# Reading a nanobody interface on gamma-glutamylcyclotransferase

How does one binder satisfy both oily and charged surfaces? This site on a gamma-glutamylcyclotransferase from Hyphomicrobiales combines aliphatic side chains, a proline-bearing loop and an arginine-rich loop. Burying hydrocarbon releases water, but burying a polar group without a partner carries a cost.

The target sequence: MTDMIAVFGYGSLVNQATLPPGTPSIPGTLSGFRRAWRIAGKTPIGHTCGLTAEPADGSAIRGTLILYPRSELADLDEREWRYDRHDLDLAAFSPDGDAAAAPTTRIVYRVKREHERWGDEDHPVIQSYVDCVLRGYFERWGVLGVRHFVETTAGWQVPIRRDRAEPRYRRAVRITAEEEDLFDRILAEAGARWID

The starting nanobody: EVQLVESGGGLVQPGGSLRLSCTTSTSNYPIYDRGWYRQAPGKQRELVASILLDGTARYADSMKGRFTISRDNARNTVFLEMNNLTTEDTAVYYCNAFVWKTILIQKDYWGQGTQVTVSS

Folding the sequences together gives this model.
Amino acid sequence: MTDMIAVFGYGSLVNQATLPPGTPSIPGTLSGFRRAWRIAGKTPIGHTCGLTAEPADGSAIRGTLILYPRSELADLDEREWRYDRHDLDLAAFSPDGDAAAAPTTRIVYRVKREHERWGDEDHPVIQSYVDCVLRGYFERWGVLGVRHFVETTAGWQVPIRRDRAEPRYRRAVRITAEEEDLFDRILAEAGARWID
Amino acid sequence: EVQLVESGGGLVQPGGSLRLSCTTSTSNYPIYDRGWYRQAPGKQRELVASILLDGTARYADSMKGRFTISRDNARNTVFLEMNNLTTEDTAVYYCNAFVWKTILIQKDYWGQGTQVTVSS
């Protein structure tokens, strides 16, 4: 018997293509949080800005609980070296449907205080990463899911570097021209801007 | 631990063709994608082509129309068909597999490389 916990995904982990096929995930809403483009730093793909979750009273974000072996948490913590692991209250997550099998230990990774820094011109958001995330939200909740993601994420003043021709994100996904137009339109409505 | 073995390199004249192959050992999780990279003397390793779990292929712009990536899942093998080769294609070609190590962690694995030399 494997002792399982649940990891709340709020970015690329919502996209099932980033997970092994058949990985169980439970869609729902996490209360008391927003997303933010607040992990500016040097990465293997250059100077970029990553996504975090942060406490925000009265706010809620959609995402997924992903079942994960407790015995492998140390490896995950090491992989997520810029993040701290935080326990979630059981009442904070509201599943979309019946979640009777969900573990009672639930966690979220959010950026360490020393790495918490808004993106800027020199640390842009990477378009191929955003595409992966928005495709995950689109597949799970449709257009309204994409709009909700954008509306509940702070930091769209951080520029988005175009990279669809040569995606920098290692887990980049292929999206259709219709999806490109949809995502770009919704992002533009939120004040996003693109750089090369 | 995933092991990768490349073959099919060698010396070829300009305009010629080669077929590279790369066989992987099995892993506990599916392989996210397979790829071919190359590194010419004095240059950084660069993507040539990749093929995702869903079968979608991607090519670097300079290889457009000349190279084809494909995979044979029954043999755990990925191929790179290289046509109309030029001296600029001379490099060590590396096979890559991007594999889920755990549900949430992925890792790149690399072969030892196979030399392709395009010379008259």

Every structure and every effect on binding described here comes from computation, not from experiment. Residues are numbered sequentially along each chain, without an antibody numbering scheme. Each candidate is compared with the parent sequence, meaning the best design so far, and all changes are in the binder.

## 1. Y32L, I105M and Q106W

In CDR1, Y32 lies against the target's R171 and hydrogen-bonds to its backbone. In CDR3, I105 contacts the target's D75, L76 and R79, while Q106 hydrogen-bonds to R171 and the T18 backbone. Together, these changes within the binding region are predicted to strongly disfavor binding. No reliable pose emerges. Lost hydrogen bonds or tryptophan's bulk could be responsible.

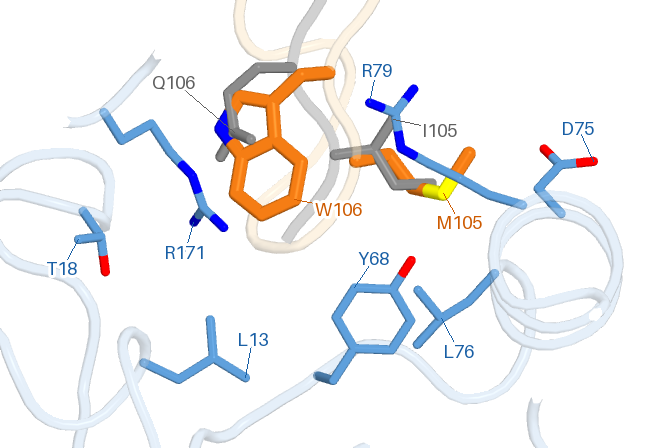
I105M and Q106W near the target's T18, L76, R79 and R171, with old side chains gray, new ones orange and target residues blue. Throughout, dashed lines are the polar contacts of just the one model drawn; some don't hold up in repeat predictions, and the text doesn't count them.

## 2. I103P

I103, in CDR3, rests on the target's strand residue Y68. Engineered into the parent sequence, I103P tightens predicted binding and is carried forward. Proline keeps Y68 and also reaches the target's P20. Its ring restricts the backbone, which may hold the loop in a shape that fits both.

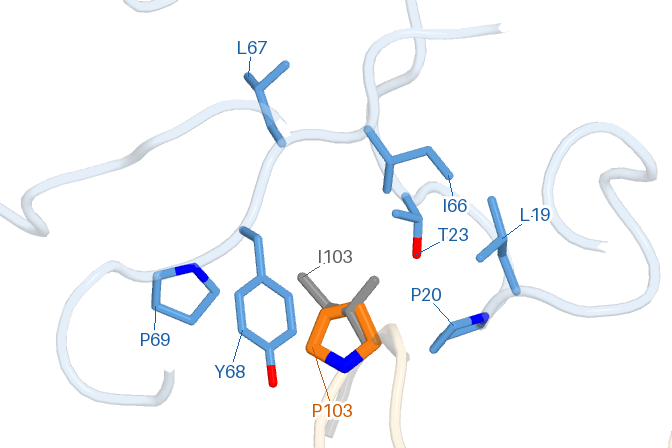
I103P beside the target's P20 and Y68.

## 3. D33Y and L104K

D33, in CDR1, forms a salt bridge with the target's R170. L104, in CDR3, nestles among the target's V7, L13, I66, Y68 and L76. Predicted affinity is greatly diminished, and no dependable pose is found. Either change could explain this: one removes arginine's counter-charge, and the other brings a charge to a hydrophobic pocket.

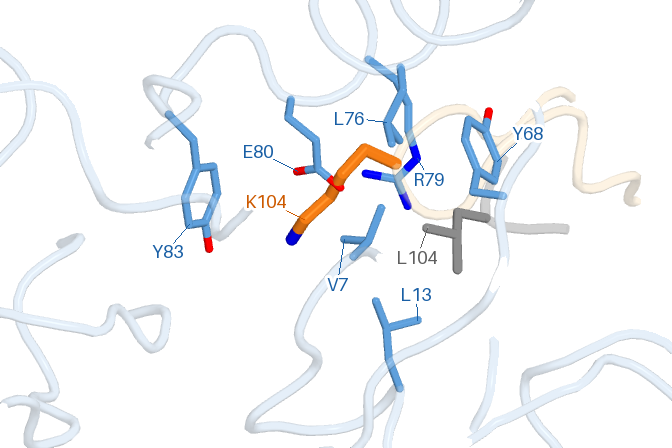
L104K laid onto the earlier design's pose, near the target's V7, L13, Y68 and L76.

## 4. T102R and L104I

T102, in CDR3, hydrogen-bonds to the target's Y68 and touches E72, while L104 occupies the pocket. Against the parent sequence, the pair is computed to be far worse, and its placement is uncertain. Arginine may be too long, or isoleucine may branch too near the backbone to fit.

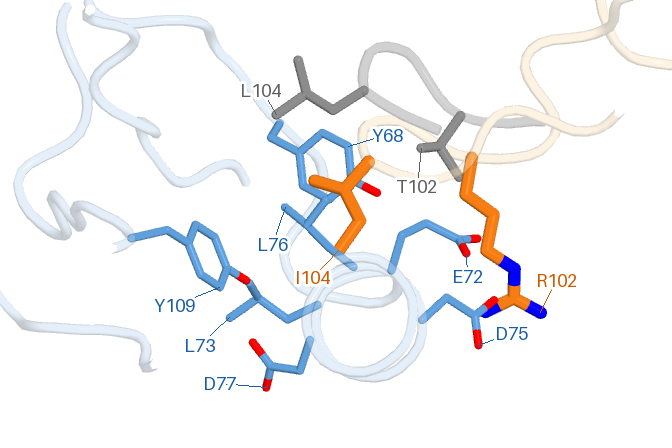
T102R and L104I laid onto the earlier design's pose, near the target's Y68, E72 and L76.

## 5. Y32F

In the current parent sequence, Y32 only grazes the target's A17 and R171. Removing its hydroxyl is predicted to disfavor binding. Phenylalanine settles against R171, but the binder's P103 loses the target's P20. A local gain may thus disturb the fit elsewhere.

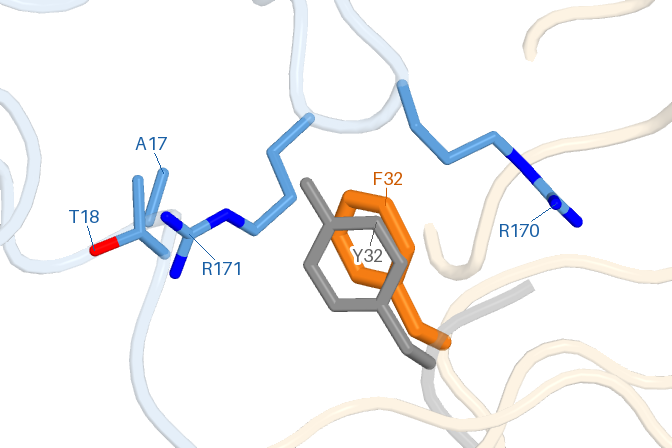
Y32F near the target's A17 and R171.

## 6. P30L and F98A

P30, in CDR1, brushes the target's P21, and F98, in CDR3, lies against R170 and R171. Introducing both changes loosens modelled binding. L30 contacts the target's P20 and P21, but A98 scarcely reaches R170. The binder's Y29 also loses P20, and W100 loses its packing against T18. Removing the broad ring beside the arginines plausibly outweighs leucine's gain.

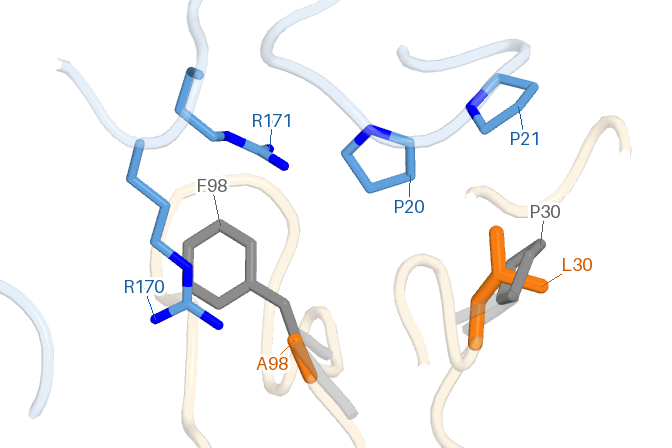
P30L and F98A with the target's P20, P21, R170 and R171.

## 7. L53I and Q106E

L53, in CDR2, lightly touches the target's P21, and Q106 now simply rests against R171. Expected affinity falls sharply, and the model cannot place the binder reliably. Glutamate looks like a natural partner for arginine, but shedding its water may cost more than pairing repays. L53I could also contribute.

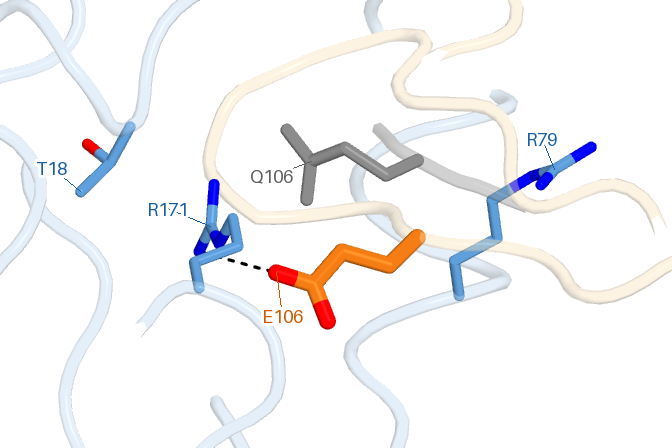
Q106E near the target's T18, R79 and R171.

## 8. L104F, I105W and Q106D

These CDR3 neighbors contact, respectively, the target's pocket, the helix bearing D75, L76 and R79, and R171. The candidate is predicted to be far worse than the parent sequence, with no trustworthy pose. Two larger rings may crowd the surface, and aspartate adds a charge that is costly to bury.

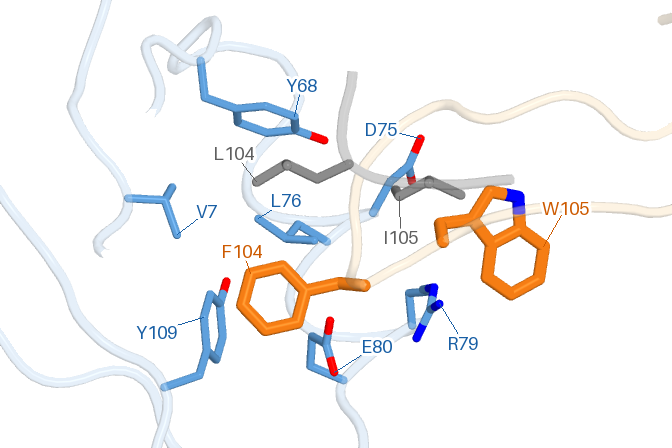
L104F and I105W laid onto the earlier design's pose, near the target's Y68, L76 and R79.

## 9. Y32L, R58T and L104A

Y32 skims the target's A17 and R171, R58 in CDR2 skims E166 and P167, and L104 fills the pocket. This combination is predicted to strongly disfavor binding, and no clear pose results. Alanine would leave the pocket largely empty, although the other changes may share the blame.

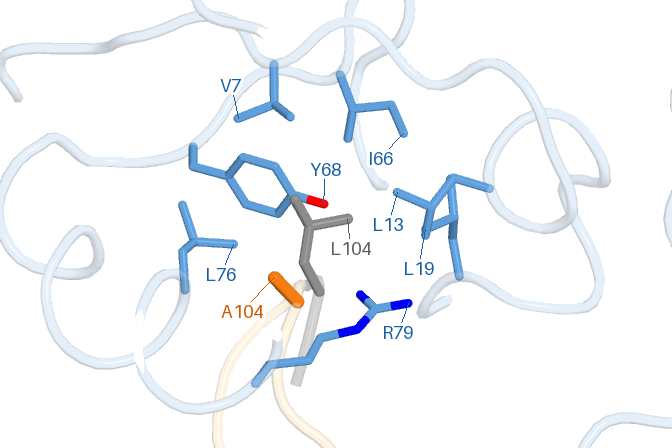
L104A among the target's V7, L13, I66, Y68 and L76.

## 10. A57T

A57, in CDR2, has no consistent target contact in the parent sequence. Building in A57T roughly preserves predicted binding, and the change is not retained. Threonine finds no steady partner either, which probably explains the tolerance. The binder's R58 gains a hydrogen bond to the target's A172 backbone without evident benefit.

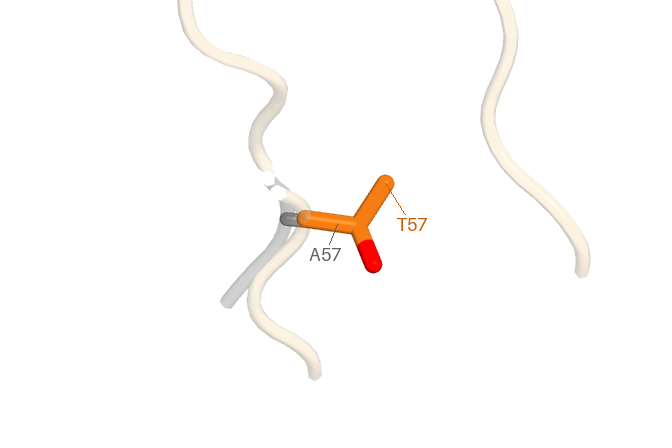
A57T, with no target residue close enough to be drawn.

## 11. P103V and Q106G

P103 spans the target's P20 and Y68, while Q106 leans on R171. Computed affinity drops steeply. Valine keeps only Y68, and glycine gives up R171, though its backbone hydrogen-bonds to the target's R79. Lost packing and a more flexible CDR3 are both plausible causes.

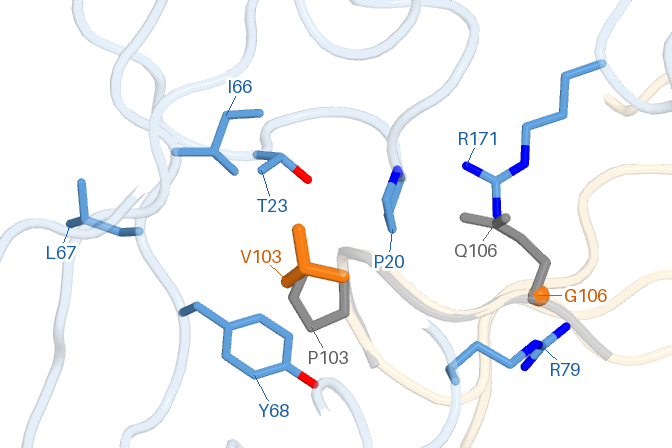
P103V and Q106G near the target's P20, Y68, R79 and R171.

## 12. Y29L, F98M and Q106L

Y29, in CDR1, touches the target's P20, F98 covers R170 and R171, and Q106 meets R171. This candidate is predicted to bind better and becomes the parent sequence.

L29 has no steady contact, and M98 keeps only R170. L106 lies against R171 and makes a backbone hydrogen bond to R79. Elsewhere, the binder's P30 picks up P20, and R58 bonds to the A172 backbone. Leucine may suit the hydrocarbon stem of R171, but no single change can be credited.

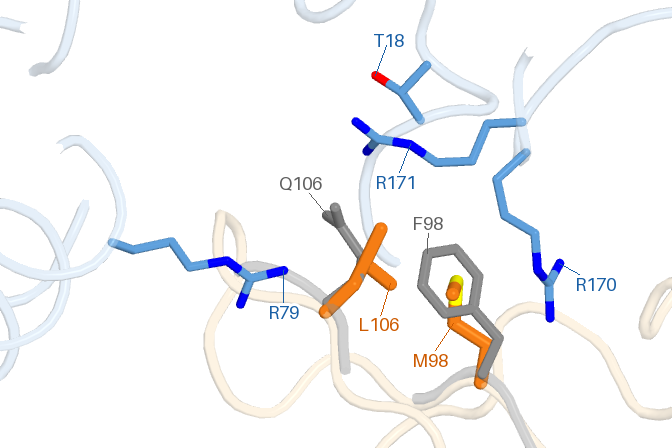
F98M and Q106L near the target's R79, R170 and R171.

## 13. Y32N, M98F and L106G

Y32 and L106 both contact the target's R171, L106 also bonds to R79, and M98 touches R170. These changes are expected to strongly disfavor binding. F98 holds R170, but N32 hardly reaches R171, and G106 only grazes R79. The binder also loses the D33 salt bridge, the R58 hydrogen bond and the contact of P30 with the target's P20. Shrinking both side chains around R171 probably unsettles the wider interface.

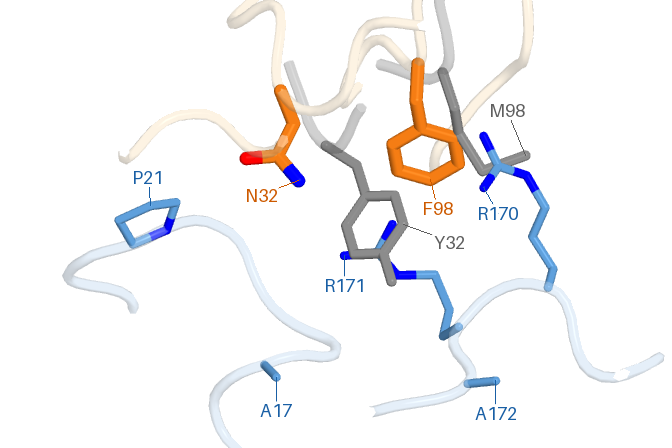
Y32N and M98F near the target's A17, R170 and R171.

## 14. A57T and M98F

A57 now makes a backbone hydrogen bond to the target's R174, and M98 contacts R170. Placed in the parent sequence, the pair tightens predicted binding, and both changes are carried forward.

T57 only brushes R174, while F98 covers both R170 and R171. The binder's I105 gains contact with R79 as L106 loses its hydrogen bond there, and a close approach of like charges, binder D61 and target E166, disappears. The restored ring is an appealing explanation, since A57T alone was neutral earlier, but that was in a different background.

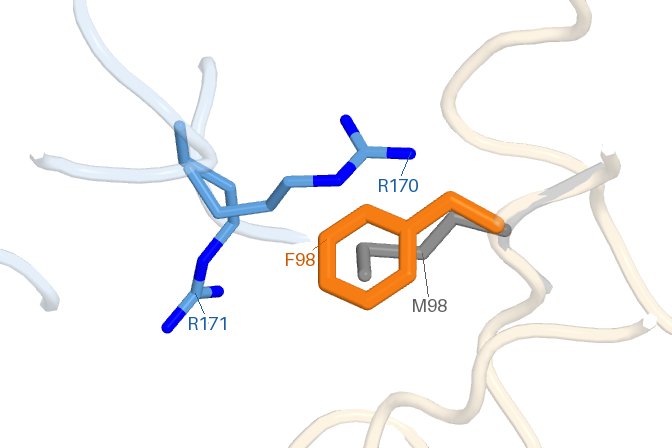
M98F beside the target's R170 and R171.

## 15. P30K, L53R and L106E

P30, L53 and L106 rest on the target's P20, P21 and R171, respectively. Predicted affinity is much diminished, and no convincing pose remains. All three changes replace hydrocarbon contacts with charges, and the target's prolines offer no counter-charge, so desolvation is a likely cost.

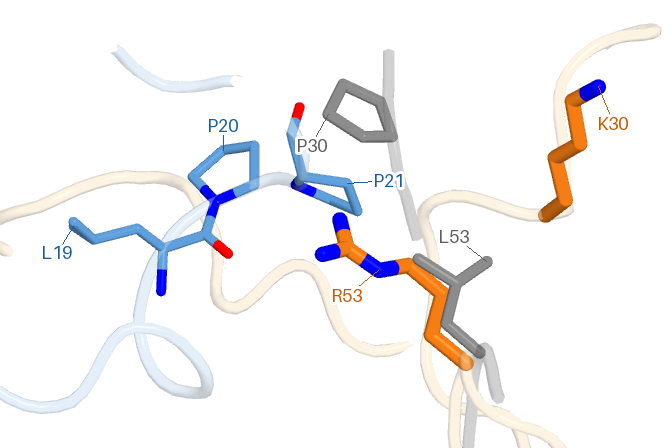
P30K and L53R laid onto the earlier design's pose, near the target's L19, P20 and P21.

## 16. Y32F

Y32 now sits against the target's R171. Compared with the parent sequence, Y32F is again computed to be worse. F32 touches T18 and R171, the binder's P30 shifts from P20 to P21, and D54 meets R174. Meanwhile, L53 loses P21 and R58 loses its bond to A172. The hydroxyl may help position the binder, although the contacts do not show how.

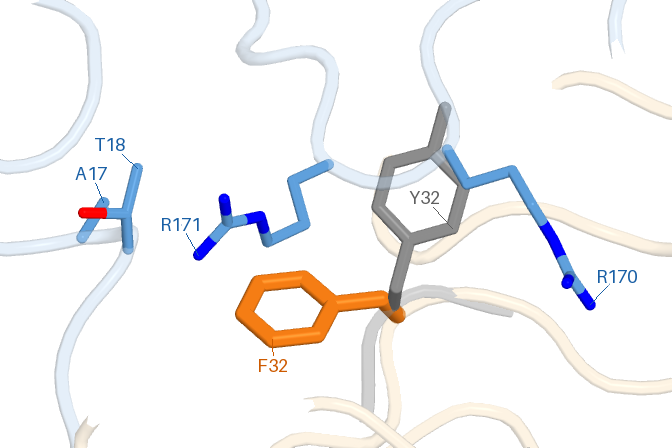
Y32F near the target's T18 and R171, with the old binder laid onto the new pose.

## What the target asks of a binder

Candidate 14 is the best overall, with a confidently modelled interface and far better predicted binding than the start. It carries Y29L, A57T, I103P and Q106L.

The final sequence: EVQLVESGGGLVQPGGSLRLSCTTSTSNLPIYDRGWYRQAPGKQRELVASILLDGTTRYADSMKGRFTISRDNARNTVFLEMNNLTTEDTAVYYCNAFVWKTPLILKDYWGQGTQVTVSS

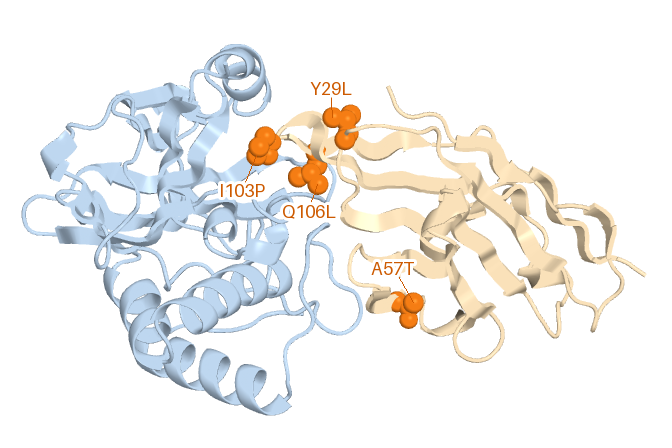
The whole final complex, with the target pale blue, the binder pale orange and side chains that differ from the start as orange spheres.

On the hydrophobic side, the predictions favor leucine at binder position 104, in the target's V7, L13, I66, Y68 and L76 pocket, and proline at 103, spanning P20 and Y68. Every replacement of L104 fared badly, though always alongside other changes. T102 supplies a small polar partner for Y68, and I105 covers the nearby helix. P30, L53 and the never-varied W100 give largely nonpolar contacts to the target's T18 to P21 loop.

The target's two arginines appear to want different things. R170 takes salt bridges from the binder's D33 and D108 and a hydrogen bond from N96. R171 is instead surrounded by uncharged side chains: tyrosine at 32, phenylalanine at 98 and leucine at 106.

The predictions argue against removing the hydroxyl of Y32. More tentatively, because these changes came in groups, they disfavor reshaping L104, placing an acid or glycine at 106, shrinking F98, and putting charges against the target's pocket or prolines.